Side-chain substitutions in a minibinder against a bacterial cupin

The target is a cupin from a Bacillota bacterium, possibly one domain of a longer protein.

Target sequence: MKKFPEFIRNEKNRVPDAPEGMEGFVFDGADGSQVVLWENSSGGSVGLHSHDYWEYCYVLDGVYEGIVDGKPVTLGPGDECVIPPGVPHEGKHSANYRALDIFGGQRVKR

The starting design is a helical minibinder of 72 residues: MERDLRNILELLRFAEEERERIRRNPESSERAFRALLRIYVDSLGGERARYYWGRVEREFRELVERVRRARR

This is the structural model for those sequences.
Amino acid sequence: MKKFPEFIRNEKNRVPDAPEGMEGFVFDGADGSQVVLWENSSGGSVGLHSHDYWEYCYVLDGVYEGIVDGKPVTLGPGDECVIPPGVPHEGKHSANYRALDIFGGQRVKR
Amino acid sequence: MERDLRNILELLRFAEEERERIRRNPESSERAFRALLRIYVDSLGGERARYYWGRVEREFRELVERVRRARR
């Protein structure tokens, strides 16, 4: 599986308590936004949830299959998905999954 | 500060390589990597963020234009 540059993979930026097979690296914007760079070696899922800020997802490798506002979405490399505040969503990712998740708020507490 | 600049340049190279590899939805790619670059630079803190962002944004725009021209 291709990896992000080493300076991104700094332990200080590692998403805490990620499920086995999932690795994320988080950086905080000055406006309260966050980006998470995901390196998920094995397939997994994220249960139904929502948040009060935007989420923008962009897939680099693998496949994401989700349900956003009750509608199925499938994202491969180069695909994007925009999730407005308050919109319920859930999904699963393939093995060897890399993506950028950009949030308009603090998705990762640390 | 030299380390910060090196990392920023490496992130720009990463963005270029991924945009060239994937090729699908170039406008979506541009939005995603611009946001990544902006937030990474912000994470360096205060005046450093402001100092670097102008250069980073210009270099990213030049990268996007280079890729677009290569596709013509």

The site lies mainly on the target's strands, where F27, V35, L37, Y56, Y58, L60 and L100 offer a hydrophobic surface, extended by the helical residue F7. Its charged residues include K2, R98, D61, D79 and E80. The binder meets it with its first two helices and the loop between them. All structures and binding effects described here are computed predictions, not measurements.

1. The first mutant is E18L/R31L. Binder E18, in helix 1, forms salt bridges with target K2 and R98, and R31, in helix 2, forms one with target E80. This variant is predicted to bind far worse than the start. L18 rests against target Y58, L31 has no stable partner, and the binder shifts, losing hydrogen bonds to target Y56, G78 and D79. The charge pairs probably help position the binder, though their contributions are not separated.

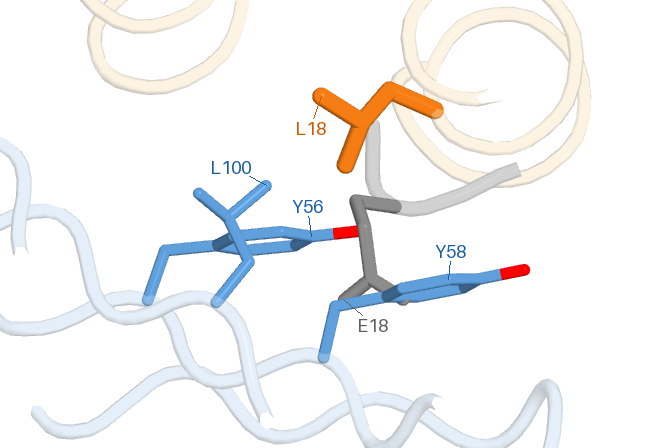
E18L near target Y56, Y58 and L100, with the old binder laid onto the new pose (old side chain gray, new orange, target residues blue). Throughout, dashed lines are the polar contacts of just the one model drawn; the text follows the consensus of the predictions, so the two can differ.

2. A35M/S43E alters helix 2, where A35 touches target I102 and S43 touches target F27. With these substitutions, the complex is expected to form much less readily. M35 additionally reaches target L100 and E43 reaches target I8, but the pose moves, parting binder F14 from target F4 and P5 and binder E18 from target R98. One or both larger side chains may not fit the original arrangement.

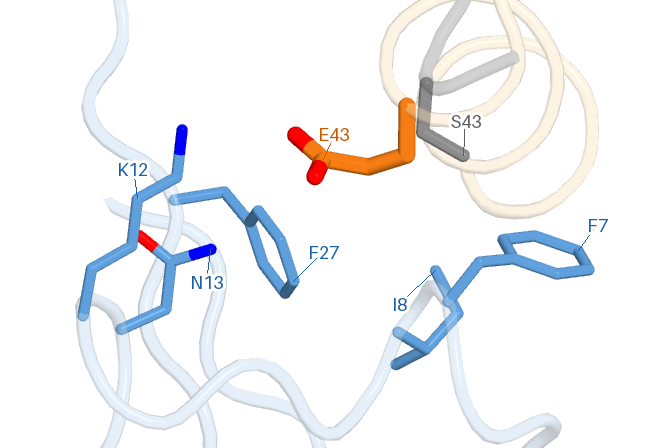
S43E near target F7, I8 and F27, with the old binder laid onto the new pose.

3. E18Y/I22Y replaces the glutamate paired with target K2 and R98, and a loop isoleucine lying against target L60 and P77. In the model, it appears to impair binding greatly. Y18 touches target L60 and hydrogen-bonds to D61 and R98, while Y22 lies on target P77 and G78. Binder R21 loses its bond to the target L60 backbone. Neutral hydrogen bonds may replace the salt bridges poorly, or the two rings may crowd this edge.

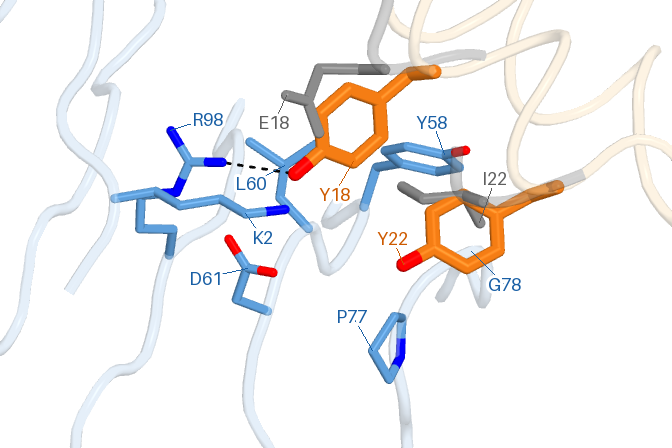
E18Y/I22Y among target K2, L60, D61, P77, G78 and R98.

4. S28A/D42E changes two distant points on helix 2. Binder S28 contacts target Y58 and hydrogen-bonds to target E80 and, through backbone, Y56. Binder D42 lies on target G29 and A30, bonding to the A30 backbone near the like-charged D31. The variant is predicted to bind better and becomes the running best. A28 still touches target Y58 and E80 without the serine's hydrogen bonds, and E42 repeats the aspartate's contacts. Both new residues favor helices more than the old ones, which may explain the gain.

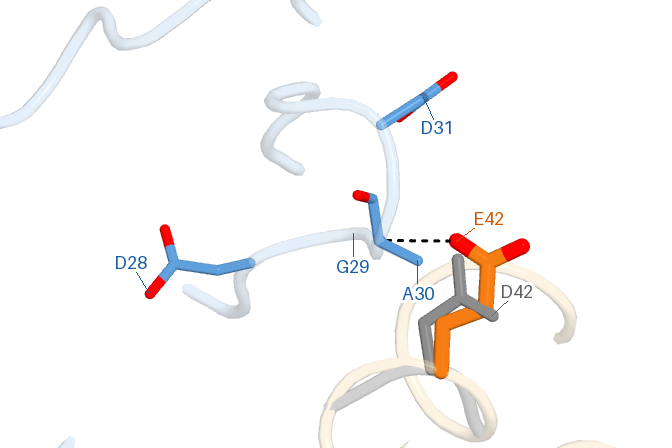
D42E beside target D28, G29, A30 and D31.

5. E2S replaces a residue near the binder's N terminus that has no lasting contact with the target. The complex is expected to form more readily, so E2S joins S28A/D42E in the running best. S2 likewise has no stable partner, and the contacts do not explain the improvement.

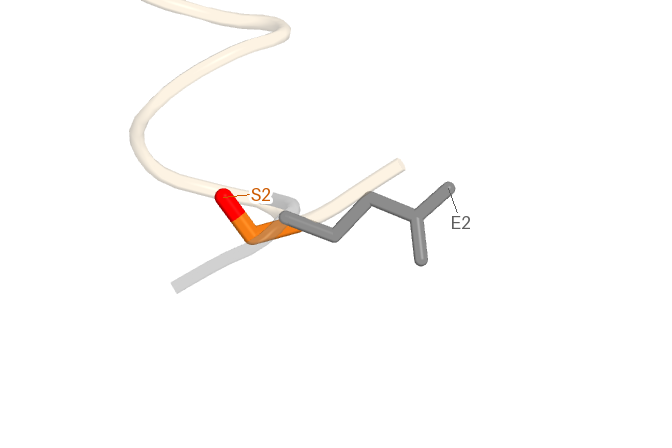
E2S, with no target residue close enough to be drawn.

6. L11F changes a helix 1 leucine that sits against target F7. The substitution appears to impair modelled binding severely. F11 still meets F7, but binder E10, F33 and I39 lose contact with target P5, L100 and G29, respectively. The bulkier ring may disturb the seating of both helices.

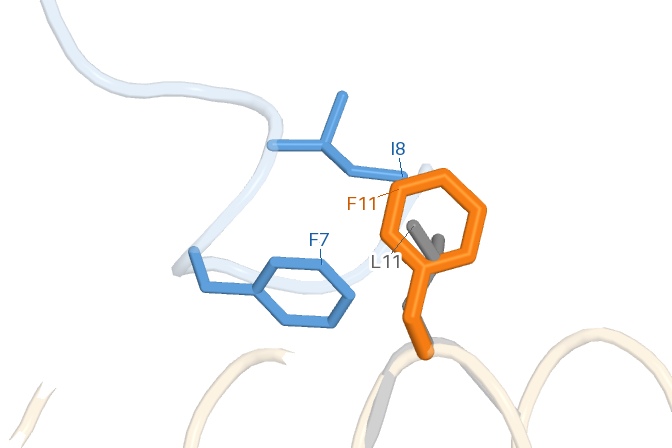
L11F beside target F7 and I8.

7. A28S/E42D restores two starting residues, where binder A28 touches target Y58 and E80, now with a backbone bond to Y56, and E42 touches target G29 and A30. Predicted binding is worse than for the running best. S28 regains its hydrogen bond to target E80, and D42 keeps the same partners. The extra bond apparently does not make up for what the reversal costs.

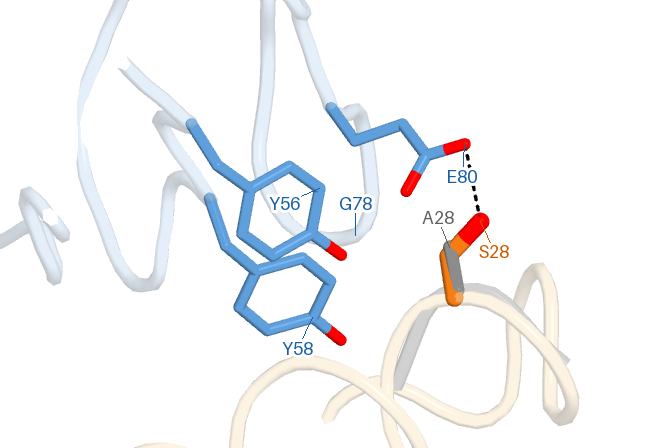
A28S among target Y56, Y58, G78 and E80.

8. L11F/R48K combines the change beside target F7 with one at a helix 3 arginine that has no regular target partner. The complex is predicted to form less readily. F11 touches target F7 and I8 and K48 stays unengaged, while binder A28, F33 and I39 lose contact with target Y58, L100 and G29. The resemblance to mutant 6 points to the phenylalanine.

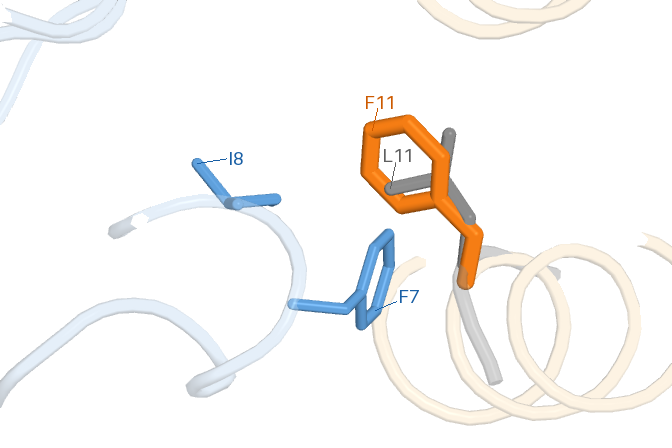
L11F with target F7 and I8.

9. E42D alone shortens the binder side chain lying on target G29 and A30. It appears to impair computed binding. D42 makes the same contacts, including the bond to the A30 backbone, so the cause may be helix propensity or a subtle difference in reach. This isolates a benefit of E42, whereas the separate effect of A28 remains unknown.

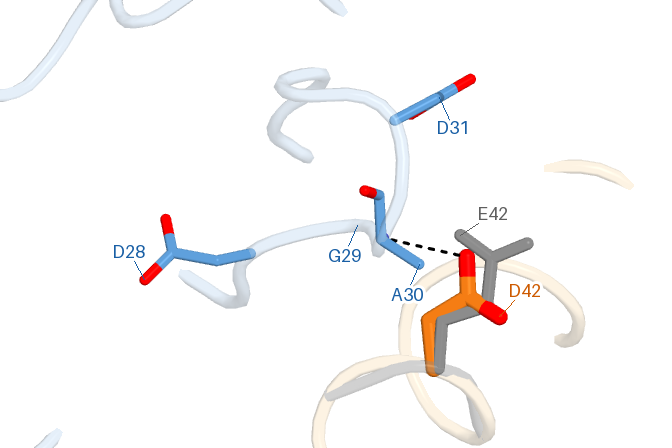
E42D beside target D28, G29, A30 and D31.

10. L11F/Y51R replaces the leucine facing target F7 and a helix 3 tyrosine outside the interface. This variant is predicted to bind worse. F11 reaches target F7 and I8, R51 finds no partner, and binder A28 and S29 leave target Y58 while E10 leaves target P5. Again, a local gain seems to cost packing elsewhere.

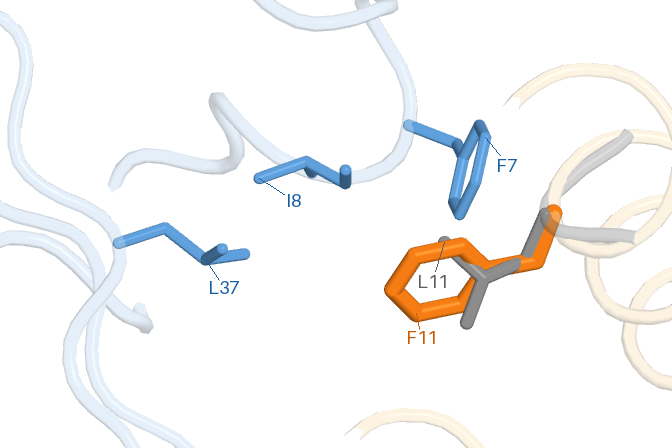
L11F near target F7, I8 and L37.

11. L12V/S29G alters binder L12, which has no persistent target contact, and S29, which rests on target Y58. The complex is expected to form less readily. G29 only grazes Y58 and V12 remains off the interface, although binder L11 and Y40 gain contact with target I8. Valine and glycine are both poorer helix formers than the residues they replace, so the cost may lie within the binder.

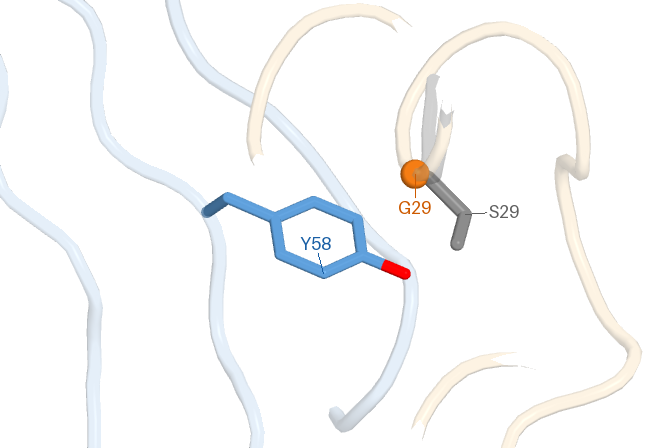
S29G beside target Y58.

12. L36A trims a helix 2 leucine nestled among target V35, L37 and L100. It appears to impair predicted binding greatly. A36 makes only glancing contact with target V35, L100 and I102, and binder I39 loses target G29. Alanine probably leaves this hydrophobic patch underfilled, despite a new contact between binder Y40 and target I8.

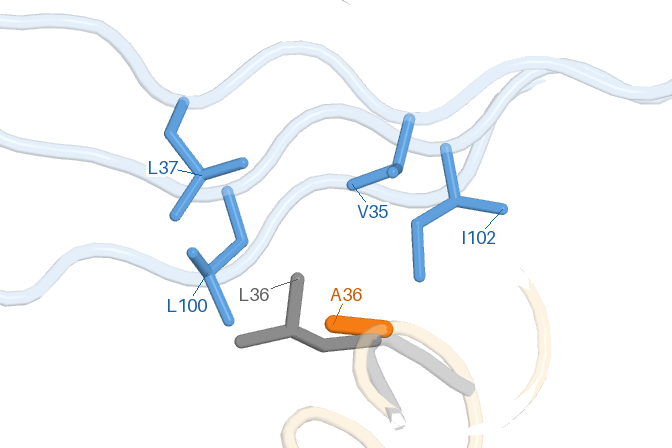
L36A among target V35, L37, L100 and I102.

13. S29G alone removes the small side chain resting on target Y58. The variant is predicted to bind about as well as the running best and is not carried forward. G29 scarcely reaches Y58, and binder I22 loses target P77. These contacts seem dispensable, which suggests that the loss in mutant 11 comes from L12V or from the combination.

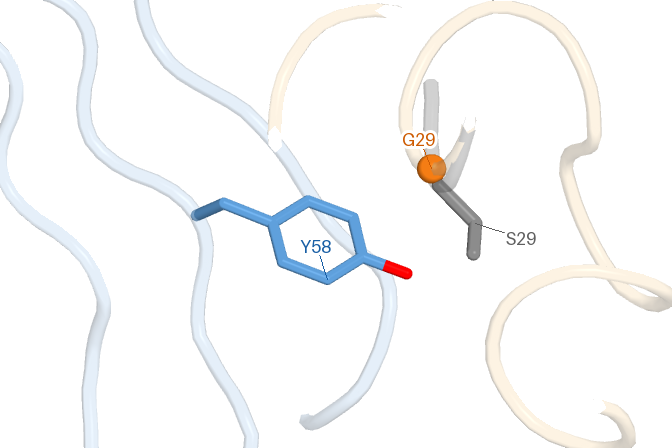
S29G with target Y58.

14. L11F/R71L changes the leucine against target F7 and a helix 3 arginine that does not engage the target. The modelled complex forms much less readily. F11 touches F7, L71 makes no lasting contact, and the contacts with target P5, L100 and G29 lost in mutant 6 disappear again. The phenylalanine is the likely cause.

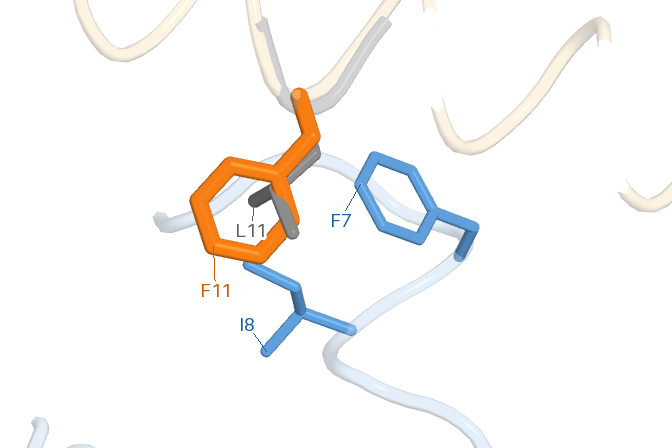
L11F next to target F7 and I8.

15. L11F/L36A enlarges the binder residue on target F7 and shrinks the one on target V35, L37 and L100. The pair appears to impair predicted binding, though less than either substitution alone. F11 retains F7, A36 hardly reaches its patch, and binder E10 and I39 lose target P5 and G29. Binder F14 gains target I8, but the contacts do not clearly explain the milder loss.

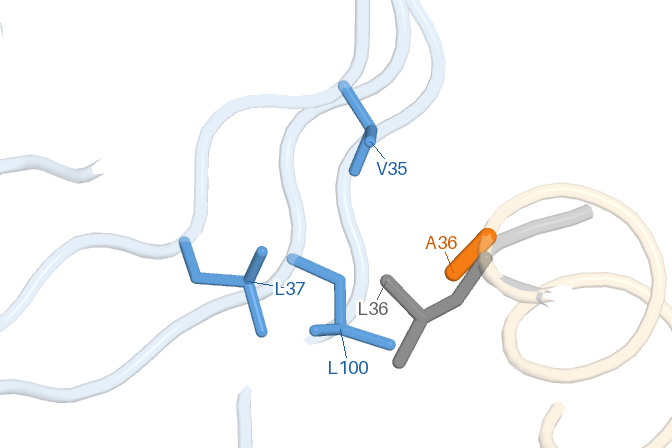
L36A near target V35, L37 and L100.

16. L11V/E18K shortens the leucine on target F7 and reverses the charge paired with target K2 and R98. This variant is predicted to bind far worse. It cannot be placed reliably on the target, so no new contacts can be assigned. Repulsion between binder K18 and those basic residues is plausible, although V11 may also contribute.

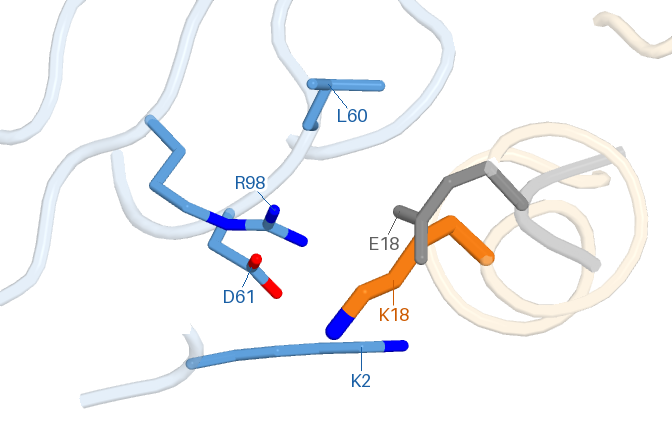
E18K near target K2, L60, D61 and R98, with the variant laid onto the earlier design's pose.

The best design overall carries E2S/S28A/D42E. Its interface is modelled with confidence, and it is predicted to bind far better than the start.

Final sequence: MSRDLRNILELLRFAEEERERIRRNPEASERAFRALLRIYVESLGGERARYYWGRVEREFRELVERVRRARR

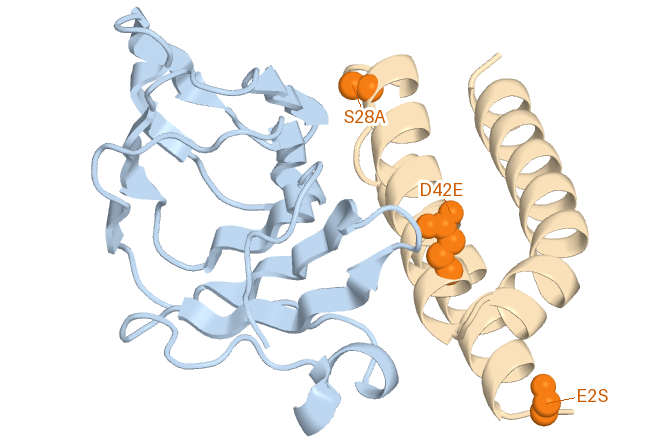
The whole final complex, with the target pale blue, the binder pale orange and the side chains that differ from the start as orange spheres.

The predictions favor a binder with a closely fitted hydrophobic face. Leucine suits binder position 36, over target V35, L37 and L100, and position 11, against target F7. Binder F14, F33, I39 and Y40 extend this face, though they are not varied. Around it, the predictions favor keeping binder E18 opposite target K2 and R98, and R31 opposite target E80, on the evidence of combined substitutions only.

Glutamate is preferred to aspartate at binder position 42, beside target G29 and A30, and serine to glutamate at position 2. Position 28 accepts alanine alongside E42, and position 29 tolerates serine or glycine. The predictions disfavor phenylalanine at 11, alanine at 36, combinations that remove the acid at 18, and joint enlargement of 35 and 43, even where these add contacts.